# Design review: a nanobody against a bacterial GP-PDE domain-containing protein

Target, a bacterial GP-PDE domain-containing protein: MLPSGRFPVMVVAHRGFSGSAPENTMIAFKKGMEAGSDMIELDVRLSKDGEVAVIHDESLERTTSGKGRVIDLTLDELKKLDAGSKFHSSFSGERIPALREVLQLTYGQILVNIELKKGDYGRWTIFDLADRALREVEKVGMVDRVLFSSFDPSVLERLVKVNARIPVAYLYNKPWNFPREVTEGRPFLTLNCRKTVLTRENISRAHQEGIRIGVYTLNTEEEMERFIDLKVDAIITDYPDRLIKILKKKY

Starting nanobody, numbered sequentially rather than by an antibody scheme: ELQLVESGGGLVQAGGSLTVSCAASGDTSRINLMGWSRQAPGKERELVAEINLLGSTNYADTVKGRFTISRDNAKNTLYLQMNSLKPEDTAMYYCAAGVLRFGFYILSHWGQGTQVTVSG

Structure prediction before any mutation:
Amino acid sequence: MLPSGRFPVMVVAHRGFSGSAPENTMIAFKKGMEAGSDMIELDVRLSKDGEVAVIHDESLERTTSGKGRVIDLTLDELKKLDAGSKFHSSFSGERIPALREVLQLTYGQILVNIELKKGDYGRWTIFDLADRALREVEKVGMVDRVLFSSFDPSVLERLVKVNARIPVAYLYNKPWNFPREVTEGRPFLTLNCRKTVLTRENISRAHQEGIRIGVYTLNTEEEMERFIDLKVDAIITDYPDRLIKILKKKY
Amino acid sequence: ELQLVESGGGLVQAGGSLTVSCAASGDTSRINLMGWSRQAPGKERELVAEINLLGSTNYADTVKGRFTISRDNAKNTLYLQMNSLKPEDTAMYYCAAGVLRFGFYILSHWGQGTQVTVSG
Repeated sequence: MLPSGRFPVMVVAHRGFSGSAPENTMIAFKKGMEAGSDMIELDVRLSKDGEVAVIHDESLERTTSGKGRVIDLTLDELKKLDAGSKFHSSFSGERIPALREVLQLTYGQILVNIELKKGDYGRWTIFDLADRALREVEKVGMVDRVLFSSFDPSVLERLVKVNARIPVAYLYNKPWNFPREVTEGRPFLTLNCRKTVLTRENISRAHQEGIRIGVYTLNTEEEMERFIDLKVDAIITDYPDRLIKILKKKY
Repeated sequence: ELQLVESGGGLVQAGGSLTVSCAASGDTSRINLMGWSRQAPGKERELVAEINLLGSTNYADTVKGRFTISRDNAKNTLYLQMNSLKPEDTAMYYCAAGVLRFGFYILSHWGQGTQVTVSG
């Protein structure tokens, strides 16, 4: 159970403190916690052998020393890759984490937002990803500290059917005026929307229906101040330090 | 300030039925989750039932099939219909309200409670 929030807006570190450390690595998550974030956000995919790896892209090239697709390597093979040097040479030796490692790191410390990525999982499905991620969360004892997010509403519905208390956030990036255009009757009370589709009007309408709104990805102080003014409930950022500084001045 | 006031408690025979209610007043605009907890003498408070703004419910195993939670969002009123009551249902019943903070419920407000006593 979270204590009362320090601010009316939750500070969410996008892929960890990814503005100052390589995204989706143990060091980025450590720095996100040290910065004082309320929540870290991370992305998960399946390895060839069905293990849950923490990485954003289907392919390995942008953030790692590897080539090809995540689904074509086992977890052991993925963990041999350098996941830090492409950000900066001082992070050489950072690895692609297993989800379990991040959960162990964060246990008792911070909330975790796990994004279930759409993609090609070979013989697996996004439902297999969700089931395996949830099992890891249960094994660590973090069910009450983890939120699952996805652009795929079906996987979120499955999680809620398994356990109605599992927090979910529906990721959405299309224009909308009324919450029912987004939810379409699904039992979602938390939406995480791209900054370009949110207005004072649709945020207000969501709040009138008891729906909470997160916004992604805000990295400038100007954007952060604007959306605080619009009364969003959470801000996903690469720079949690900037956001915390703004919130401390206001509150 | 948000206030929660329970009513409808009392003495009932084993096998009987009772409805308890909870009225929310004051700053109710942020309420999302409402629920009932109970505490018998010498025991820890336990969840009985909860219901969110969309009507999704959760029940303790010990009351499933016998108790029904419902809410009237327009009146900010929560109900618990208790059927087939047993002596072990005897407890102080507390209304609770929580807010939603980006996927997580924070239960932060509690009523004073209403006593339910099941005899026989």

Every structure and binding outcome here comes from computation, not from experiment.

## Variant 1

Four binder residues change: glutamate 50 to arginine, asparagine 58 to glycine, leucine 100 to isoleucine and isoleucine 106 to tryptophan. Leu100 rests on target Leu189 and Arg212, Glu50 and Asn58 graze target Arg165, and Ile106 brushes target Leu2 and Pro3.

The variant ranks far worse than its parent, the starting design, and is dropped. No reliable pose emerges, though repulsion between Arg50 and target Arg165 may contribute.

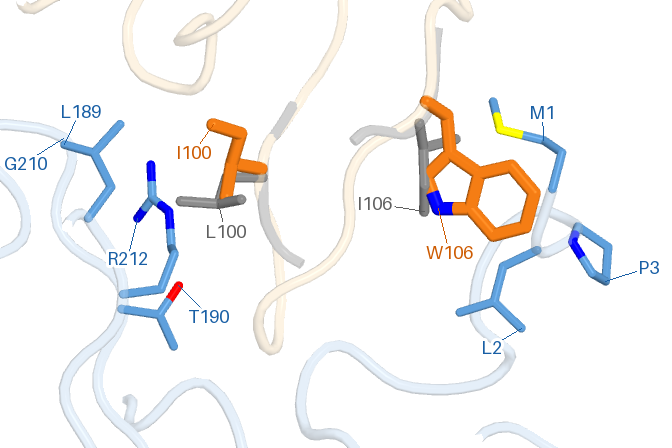
Isoleucine 106 to tryptophan and leucine 100 to isoleucine, overlaid on the parent's pose, with old side chains gray, new ones orange and target residues, including Leu2 and Leu189, blue. Dashes in these pictures mark polar contacts in a single prediction; only those that persist from model to model count as bonds in the text.

## Variant 2

In the binder's CDR3, the substitutions are phenylalanine 102 to glycine and phenylalanine 104 to isoleucine. Phe102 lies against target Leu147, Thr190 and Ala234, among others, while Phe104 covers a largely hydrophobic target patch including Met39, Leu111, Val146 and Leu147.

The pair underperforms badly in silico and is discarded. The binder cannot be placed confidently, perhaps because this parent cannot spare both rings at once.

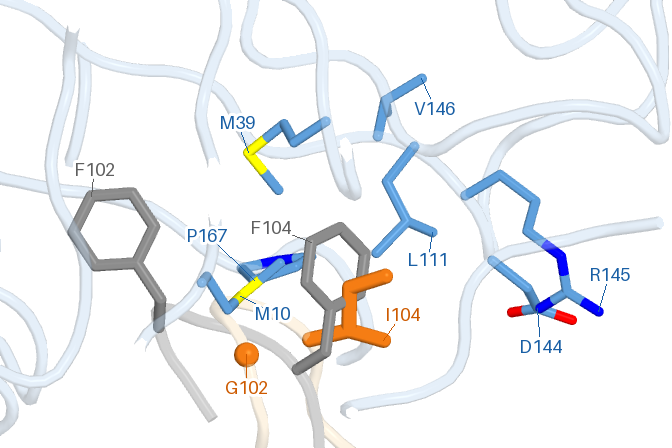
Phenylalanine 104 to isoleucine and phenylalanine 102 to glycine, with target Met39, Leu111 and Val146.

## Variant 3

Phenylalanine 102 to glycine now comes with leucine 53 to isoleucine in CDR2, where Leu53 only skims target Glu209 and Gly210.

This variant ranks better and becomes the parent. Ile53 settles on target Leu189 and binder Arg101 gains contact with target Gly5, although Gly102 contributes little packing and binder Gly103 loses its backbone hydrogen bond to target Thr190. The new hydrophobic contact or a more flexible CDR3 could explain the gain, but neither substitution is tested alone.

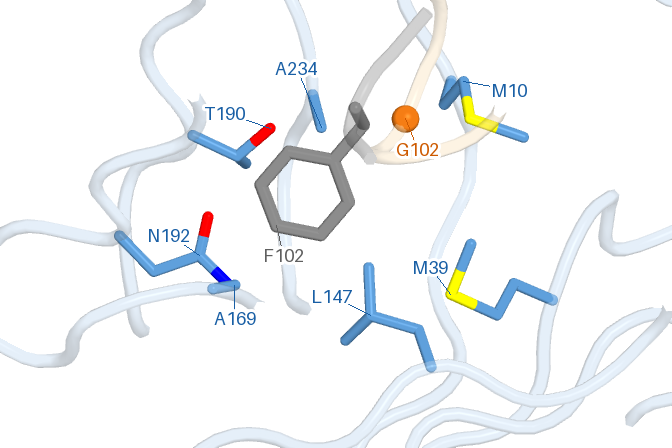
Phenylalanine 102 to glycine, with target Met10, Leu147 and Thr190.

## Variant 4

The binder takes isoleucine 53 to valine, leucine 54 to phenylalanine, glycine 102 to asparagine and glycine 103 to phenylalanine. Ile53 and Leu54 both contact target Leu189, Leu54 also meets target Pro187, and the glycines lightly touch target Leu147.

It ranks far worse, so the parent stays. With no dependable pose, one can only infer that side chains in place of the glycines may crowd or stiffen the loop.

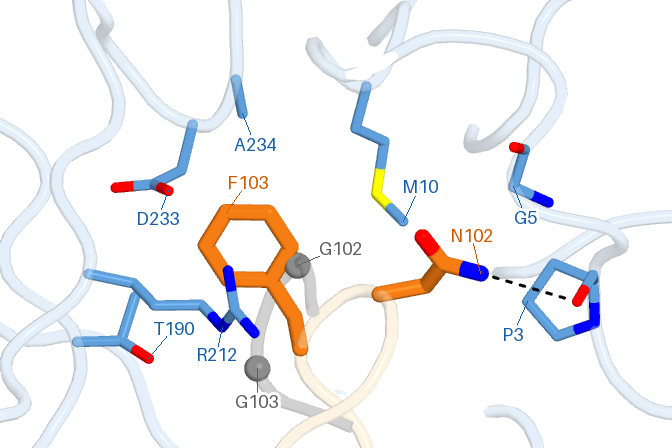
Glycine 103 to phenylalanine and glycine 102 to asparagine, with target Met10, Thr190 and Arg212.

## Variant 5

This variant combines arginine 30 to glutamate, leucine 100 to asparagine, glycine 103 to methionine and tyrosine 105 to phenylalanine. Binder Arg30 sits near the like-charged target Arg212, Leu100 leans on target Leu189 and Arg212, and the other two make glancing contacts.

The set underperforms heavily in silico and is rejected. Its placement is uncertain. Any relief of charge repulsion may be outweighed by a polar residue at 100 or bulk at 103.

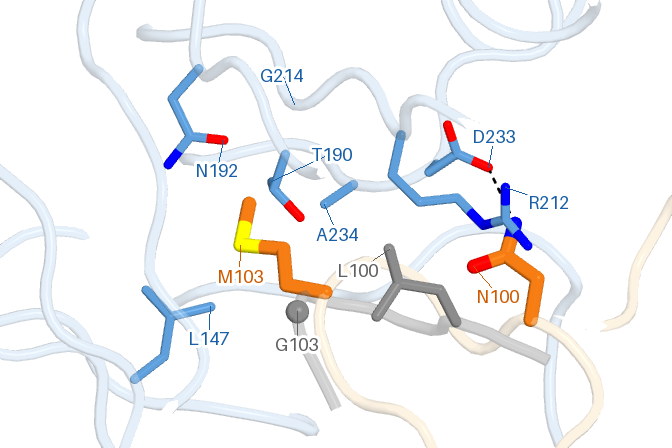
Glycine 103 to methionine and leucine 100 to asparagine, with target Leu147, Thr190 and Arg212.

## Variant 6

Two CDR3 residues without steady target contacts change: isoleucine 106 to serine and leucine 107 to isoleucine.

The result outperforms the parent in silico, and both substitutions carry forward. Ser106 hydrogen-bonds to the backbone of target Leu2 and Pro3. Binder Ile107, Leu33 and Tyr105 gather on target Met1, and Tyr105 forms a backbone-to-backbone hydrogen bond with target Leu2. A small hydroxyl side chain suits exposed backbone, which may help the pair engage the target's N-terminus.

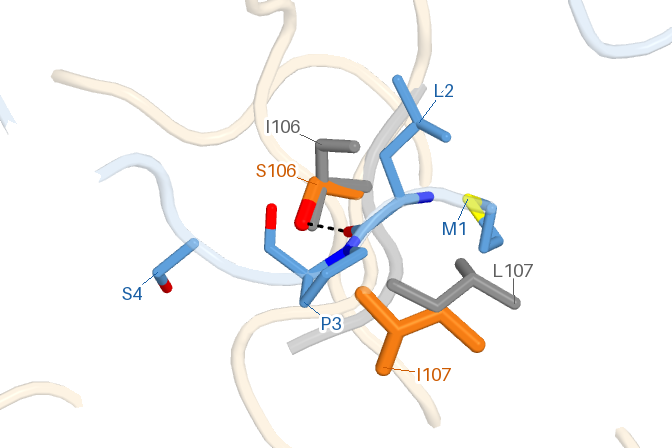
Isoleucine 106 to serine and leucine 107 to isoleucine, with target Met1, Leu2 and Pro3.

## Variant 7

Leucine 54 to phenylalanine is paired with phenylalanine 104 to isoleucine. Binder Leu54 sits on target Pro187 and Leu189, and Phe104 now reaches target Leu2 as well as the Leu111 patch.

Ranking far worse, the pair is set aside. No trustworthy pose is found; reshaping two hydrophobic contacts together may be too disruptive in this background.

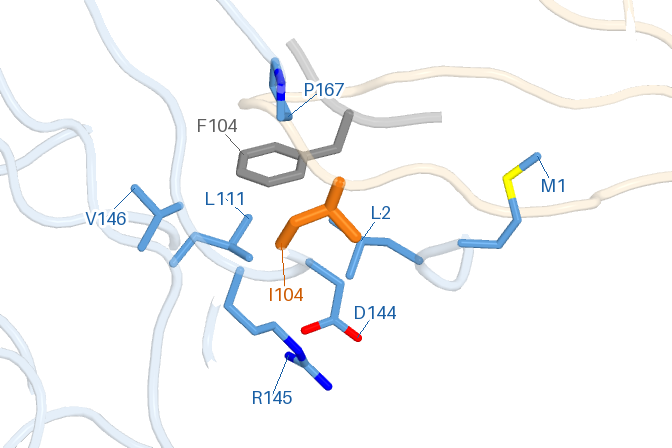
Phenylalanine 104 to isoleucine, overlaid on the parent's pose, with target Leu2, Leu111 and Val146.

## Variant 8

Leucine 33 to isoleucine joins three reversions: isoleucine 53 to leucine, serine 106 to isoleucine and isoleucine 107 to leucine. Binder Leu33 and Ile107 touch target Met1, Ile53 touches target Leu189, and Ser106 bonds to the target's N-terminal backbone.

The variant ranks far worse and is not kept. Leu53 still reaches target Leu189, and binder Asn32 gains a hydrogen bond to target Arg212, but binder positions 33, 105, 106 and 107 all release the N-terminus. That loss is the likeliest cause.

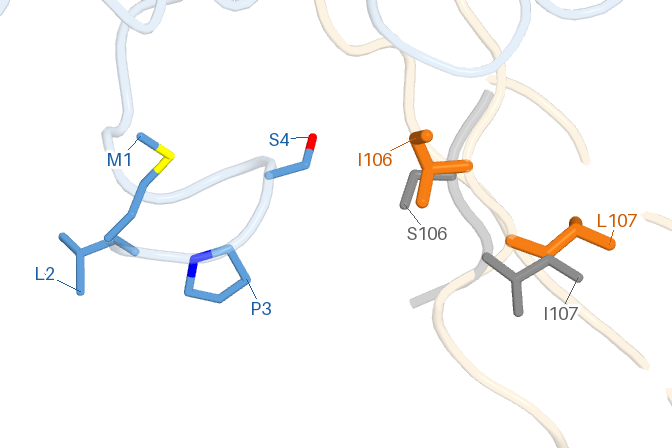
Serine 106 to isoleucine and isoleucine 107 to leucine, with target Met1 through Ser4.

## Variant 9

CDR2 receives leucine 54 to phenylalanine and serine 56 to glycine. Leu54 contacts target Pro187 and Leu189, while Ser56 just reaches target Ala164.

In silico it underperforms by a wide margin, leaving the parent in place. The pose shifts, with Phe54 on target Val160 and Pro187 and binder Asn52 bonding to the Val160 backbone. These gains apparently fail to repay the loss of binder Asn32's hydrogen bond to target Gly210 and of contacts with target Met1 and Gly5.

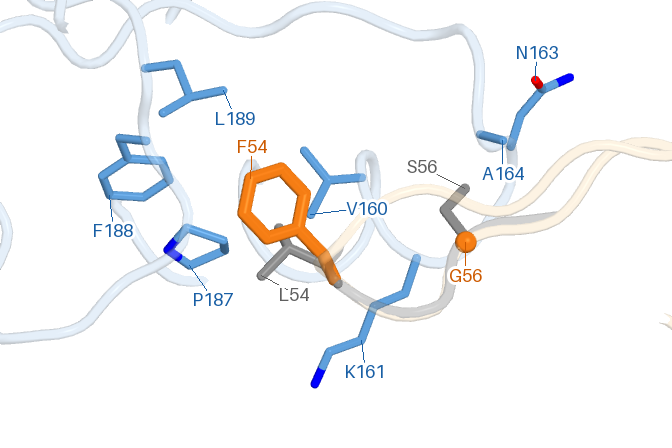
Leucine 54 to phenylalanine and serine 56 to glycine, with the parent overlaid on the new pose beside target Val160, Ala164 and Pro187.

## Variant 10

The substitutions are asparagine 32 to aspartate, isoleucine 53 to valine, arginine 101 to glutamate and serine 106 to valine. Binder Asn32, Arg101 and Ser106 hydrogen-bond to the target backbone at Gly210, Phe7 and Leu2/Pro3 respectively, and Ile53 meets target Leu189.

This combination ranks far worse and is abandoned. It lacks a reliable pose, plausibly because none of the new side chains can donate a hydrogen bond to a backbone carbonyl.

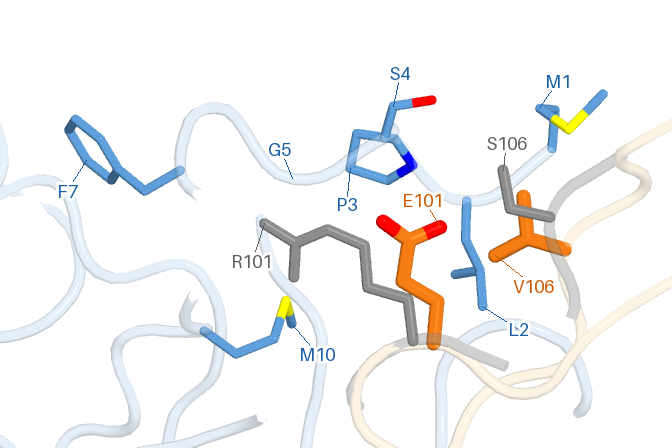
Arginine 101 to glutamate and serine 106 to valine, with target Leu2, Pro3 and Phe7.

## Variant 11

Asparagine 32 to lysine accompanies arginine 101 to valine. Both binder residues bond to target backbone, and Arg101 also lies along target Gly5 and Met10.

The parent is retained, as the variant underperforms sharply in silico. The binding mode is unresolved. Valine lacks arginine's reach and polar tip, which the parent's pose may need, though Lys32 could share the blame.

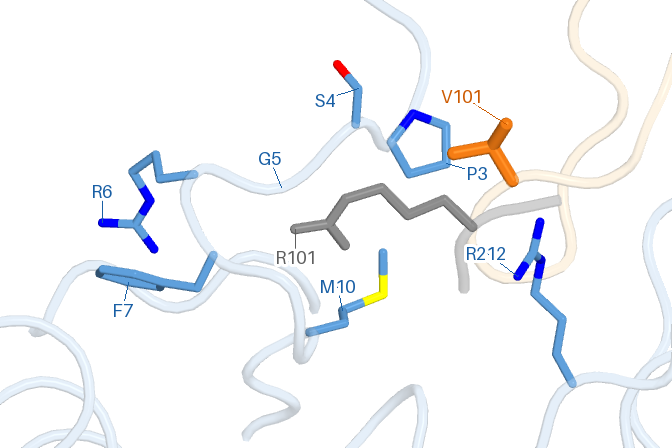
Arginine 101 to valine, with target Gly5, Phe7 and Met10.

## Variant 12

Leucine 54 to asparagine and arginine 101 to tyrosine alter the binder residues facing target Pro187 and Leu189, and target Gly5, Phe7 and Met10, respectively.

The design ranks far worse and goes no further. No convincing pose results. Asparagine is probably too polar for its hydrophobic neighbors, and tyrosine may not reproduce arginine's hydrogen bond.

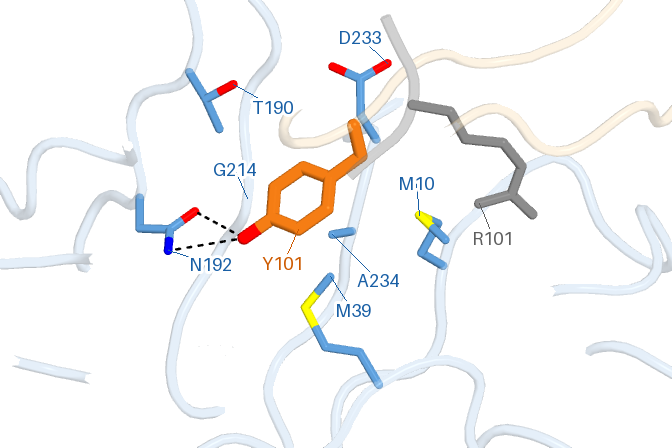
Arginine 101 to tyrosine, with target Met10, Met39 and Thr190.

## Variant 13

CDR3 takes arginine 101 to isoleucine and phenylalanine 104 to isoleucine. Arg101 bonds to target Phe7, and Phe104 spans the target's Leu111 patch.

This pair greatly underperforms in silico and is dropped. The complex is not confidently modelled; two CDR3 anchors may be weakened with nothing to compensate.

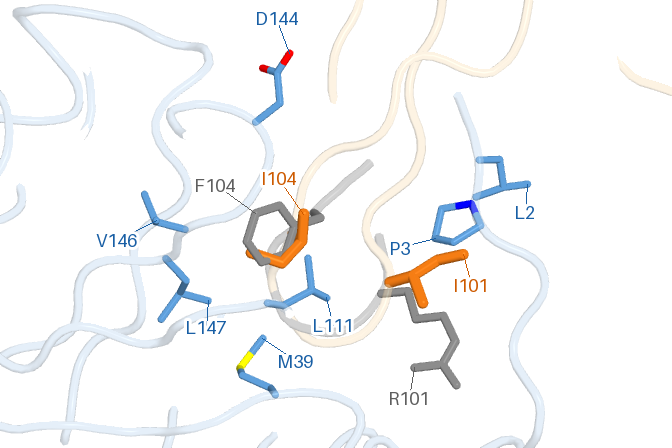
Phenylalanine 104 to isoleucine and arginine 101 to isoleucine, with target Met39, Leu111 and Leu147.

## Variant 14

Asparagine 32 to aspartate, arginine 101 to glutamate and serine 106 to valine return, now with glycine 103 to leucine. The first three binder residues bond to target backbone, while Gly103 grazes target Leu147, Pro167 and Thr190.

It ranks far worse, and the parent stands. Again no pose is reliable, which fits the loss of hydrogen-bond donors but says little about Leu103 itself.

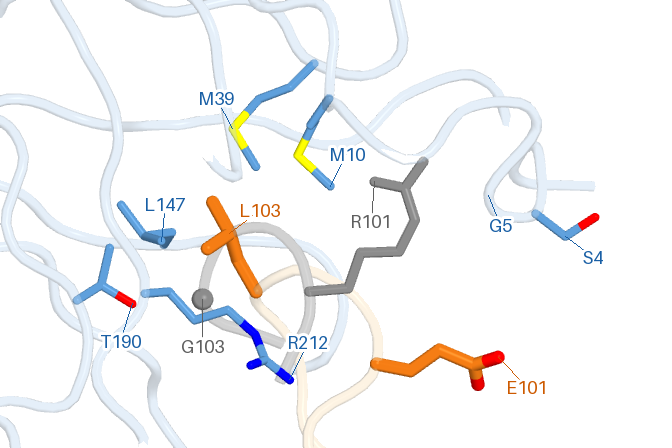
Glycine 103 to leucine and arginine 101 to glutamate, with target Met10, Leu147 and Thr190.

## Variant 15

Asparagine 32 to arginine is combined with leucine 54 to phenylalanine, serine 56 to glycine and phenylalanine 104 to isoleucine. On the target, these residues respectively bond to Gly210, cover Pro187 and Leu189, skim Ala164 and fill the Leu111 patch.

The variant outperforms the parent in silico and replaces it. In a shifted pose, Arg32 lies on target Leu189, while Phe54 spans target Val160, Pro187 and Leu189 and bonds through its backbone to target Lys161. Binder Asn52 bonds to the backbone of target Val160 and Ala164, and Ile104 contacts target Pro3, Leu111, Val146 and Leu147. Binder Arg101 releases target Gly5 and Phe7, and binder Leu33 trades target Met1 for Ala164.

Subsets of these substitutions rank far worse in variants 7 and 9, so the benefit appears to depend on the combination. Arg32 may stabilize the shifted pose, but no variant isolates it.

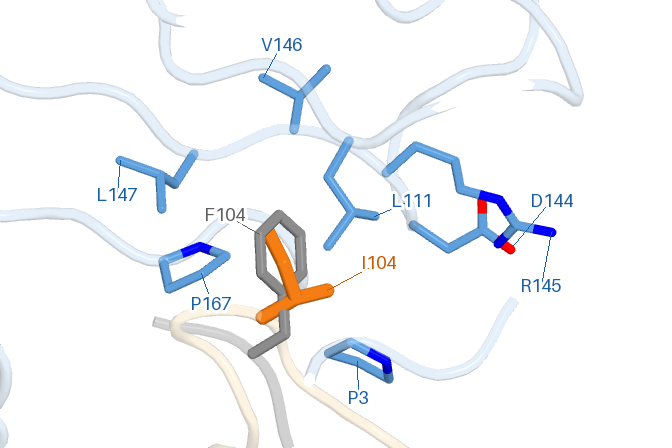
Phenylalanine 104 to isoleucine, with target Pro3, Leu111, Val146 and Leu147.

## Variant 16

The binder receives glutamate 50 to threonine, phenylalanine 54 to asparagine, threonine 57 to lysine and leucine 100 to tryptophan. Glu50 now forms a salt bridge with target Arg165, Phe54 covers target Val160, Pro187 and Leu189, Thr57 brushes target Lys161 through Ala164, and Leu100 contacts target Pro167, Leu189 and Arg212.

The variant ranks far worse and is discarded. It has no dependable pose; losing both the salt bridge and the aromatic packing is a plausible cause.

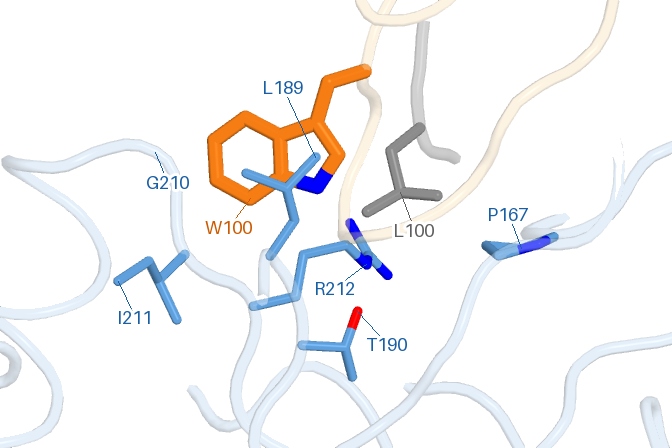
Leucine 100 to tryptophan, overlaid on the parent's pose, with target Pro167, Leu189 and Arg212.

## Variant 17

CDR3 takes leucine 100 to tyrosine and tyrosine 105 to glutamate. Leu100 nestles among target Pro167, Leu189 and Arg212, and Tyr105 rests on target Arg165 and Pro167.

Underperforming severely in silico, the pair is rejected. Its placement is uncertain. Tyrosine may be too large at 100, and glutamate, though complementary in charge to target Arg165, gives up a ring's packing surface.

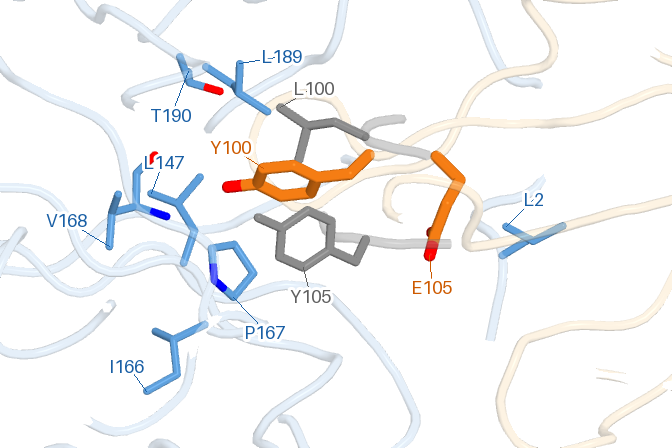
Leucine 100 to tyrosine and tyrosine 105 to glutamate, with target Leu147, Pro167 and Leu189.

## What the predictions favor

The best design is variant 15, which inherits the substitutions of variants 3 and 6: ELQLVESGGGLVQAGGSLTVSCAASGDTSRIRLMGWSRQAPGKERELVAEINIFGGTNYADTVKGRFTISRDNAKNTLYLQMNSLKPEDTAMYYCAAGVLRGGIYSISHWGQGTQVTVSG

It ranks far better than the starting design, and its predicted interface is moderately confident.

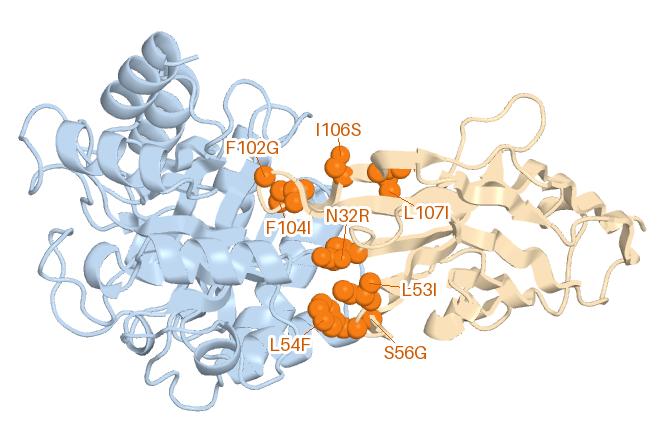
The whole final complex, with the target pale blue, the binder pale orange and side chains that differ from the start as orange spheres.

The predictions favor hydrophobic cover of two target surfaces. Around target Leu189, the binder uses an aromatic ring at 54, leucine at 100 and the long arginine side chain at 32. On target Leu111, Val146 and Leu147, it needs a nonpolar residue at 104: phenylalanine in the earlier pose, or isoleucine alongside Arg32, Phe54 and Gly56.

The target stretch from Val160 to Pro167 takes mixed partners. Binder Asn52 and Asn58 bond to its backbone, binder Glu50 pairs with its Arg165, and binder Leu33 and Tyr105 pack against it. Binder Ile53 with Gly102, and Ser106 with Ile107, are favored as pairs, although none is among the final model's main contacts.

The predictions argue against polar residues at binder 54, polar or aromatic residues at 100, bulk at 103, and removing Glu50 or a hydrogen-bond donor without compensation. Each warning rests on variants with several substitutions, and a substitution that ranks poorly in one combination can belong to a better design in another.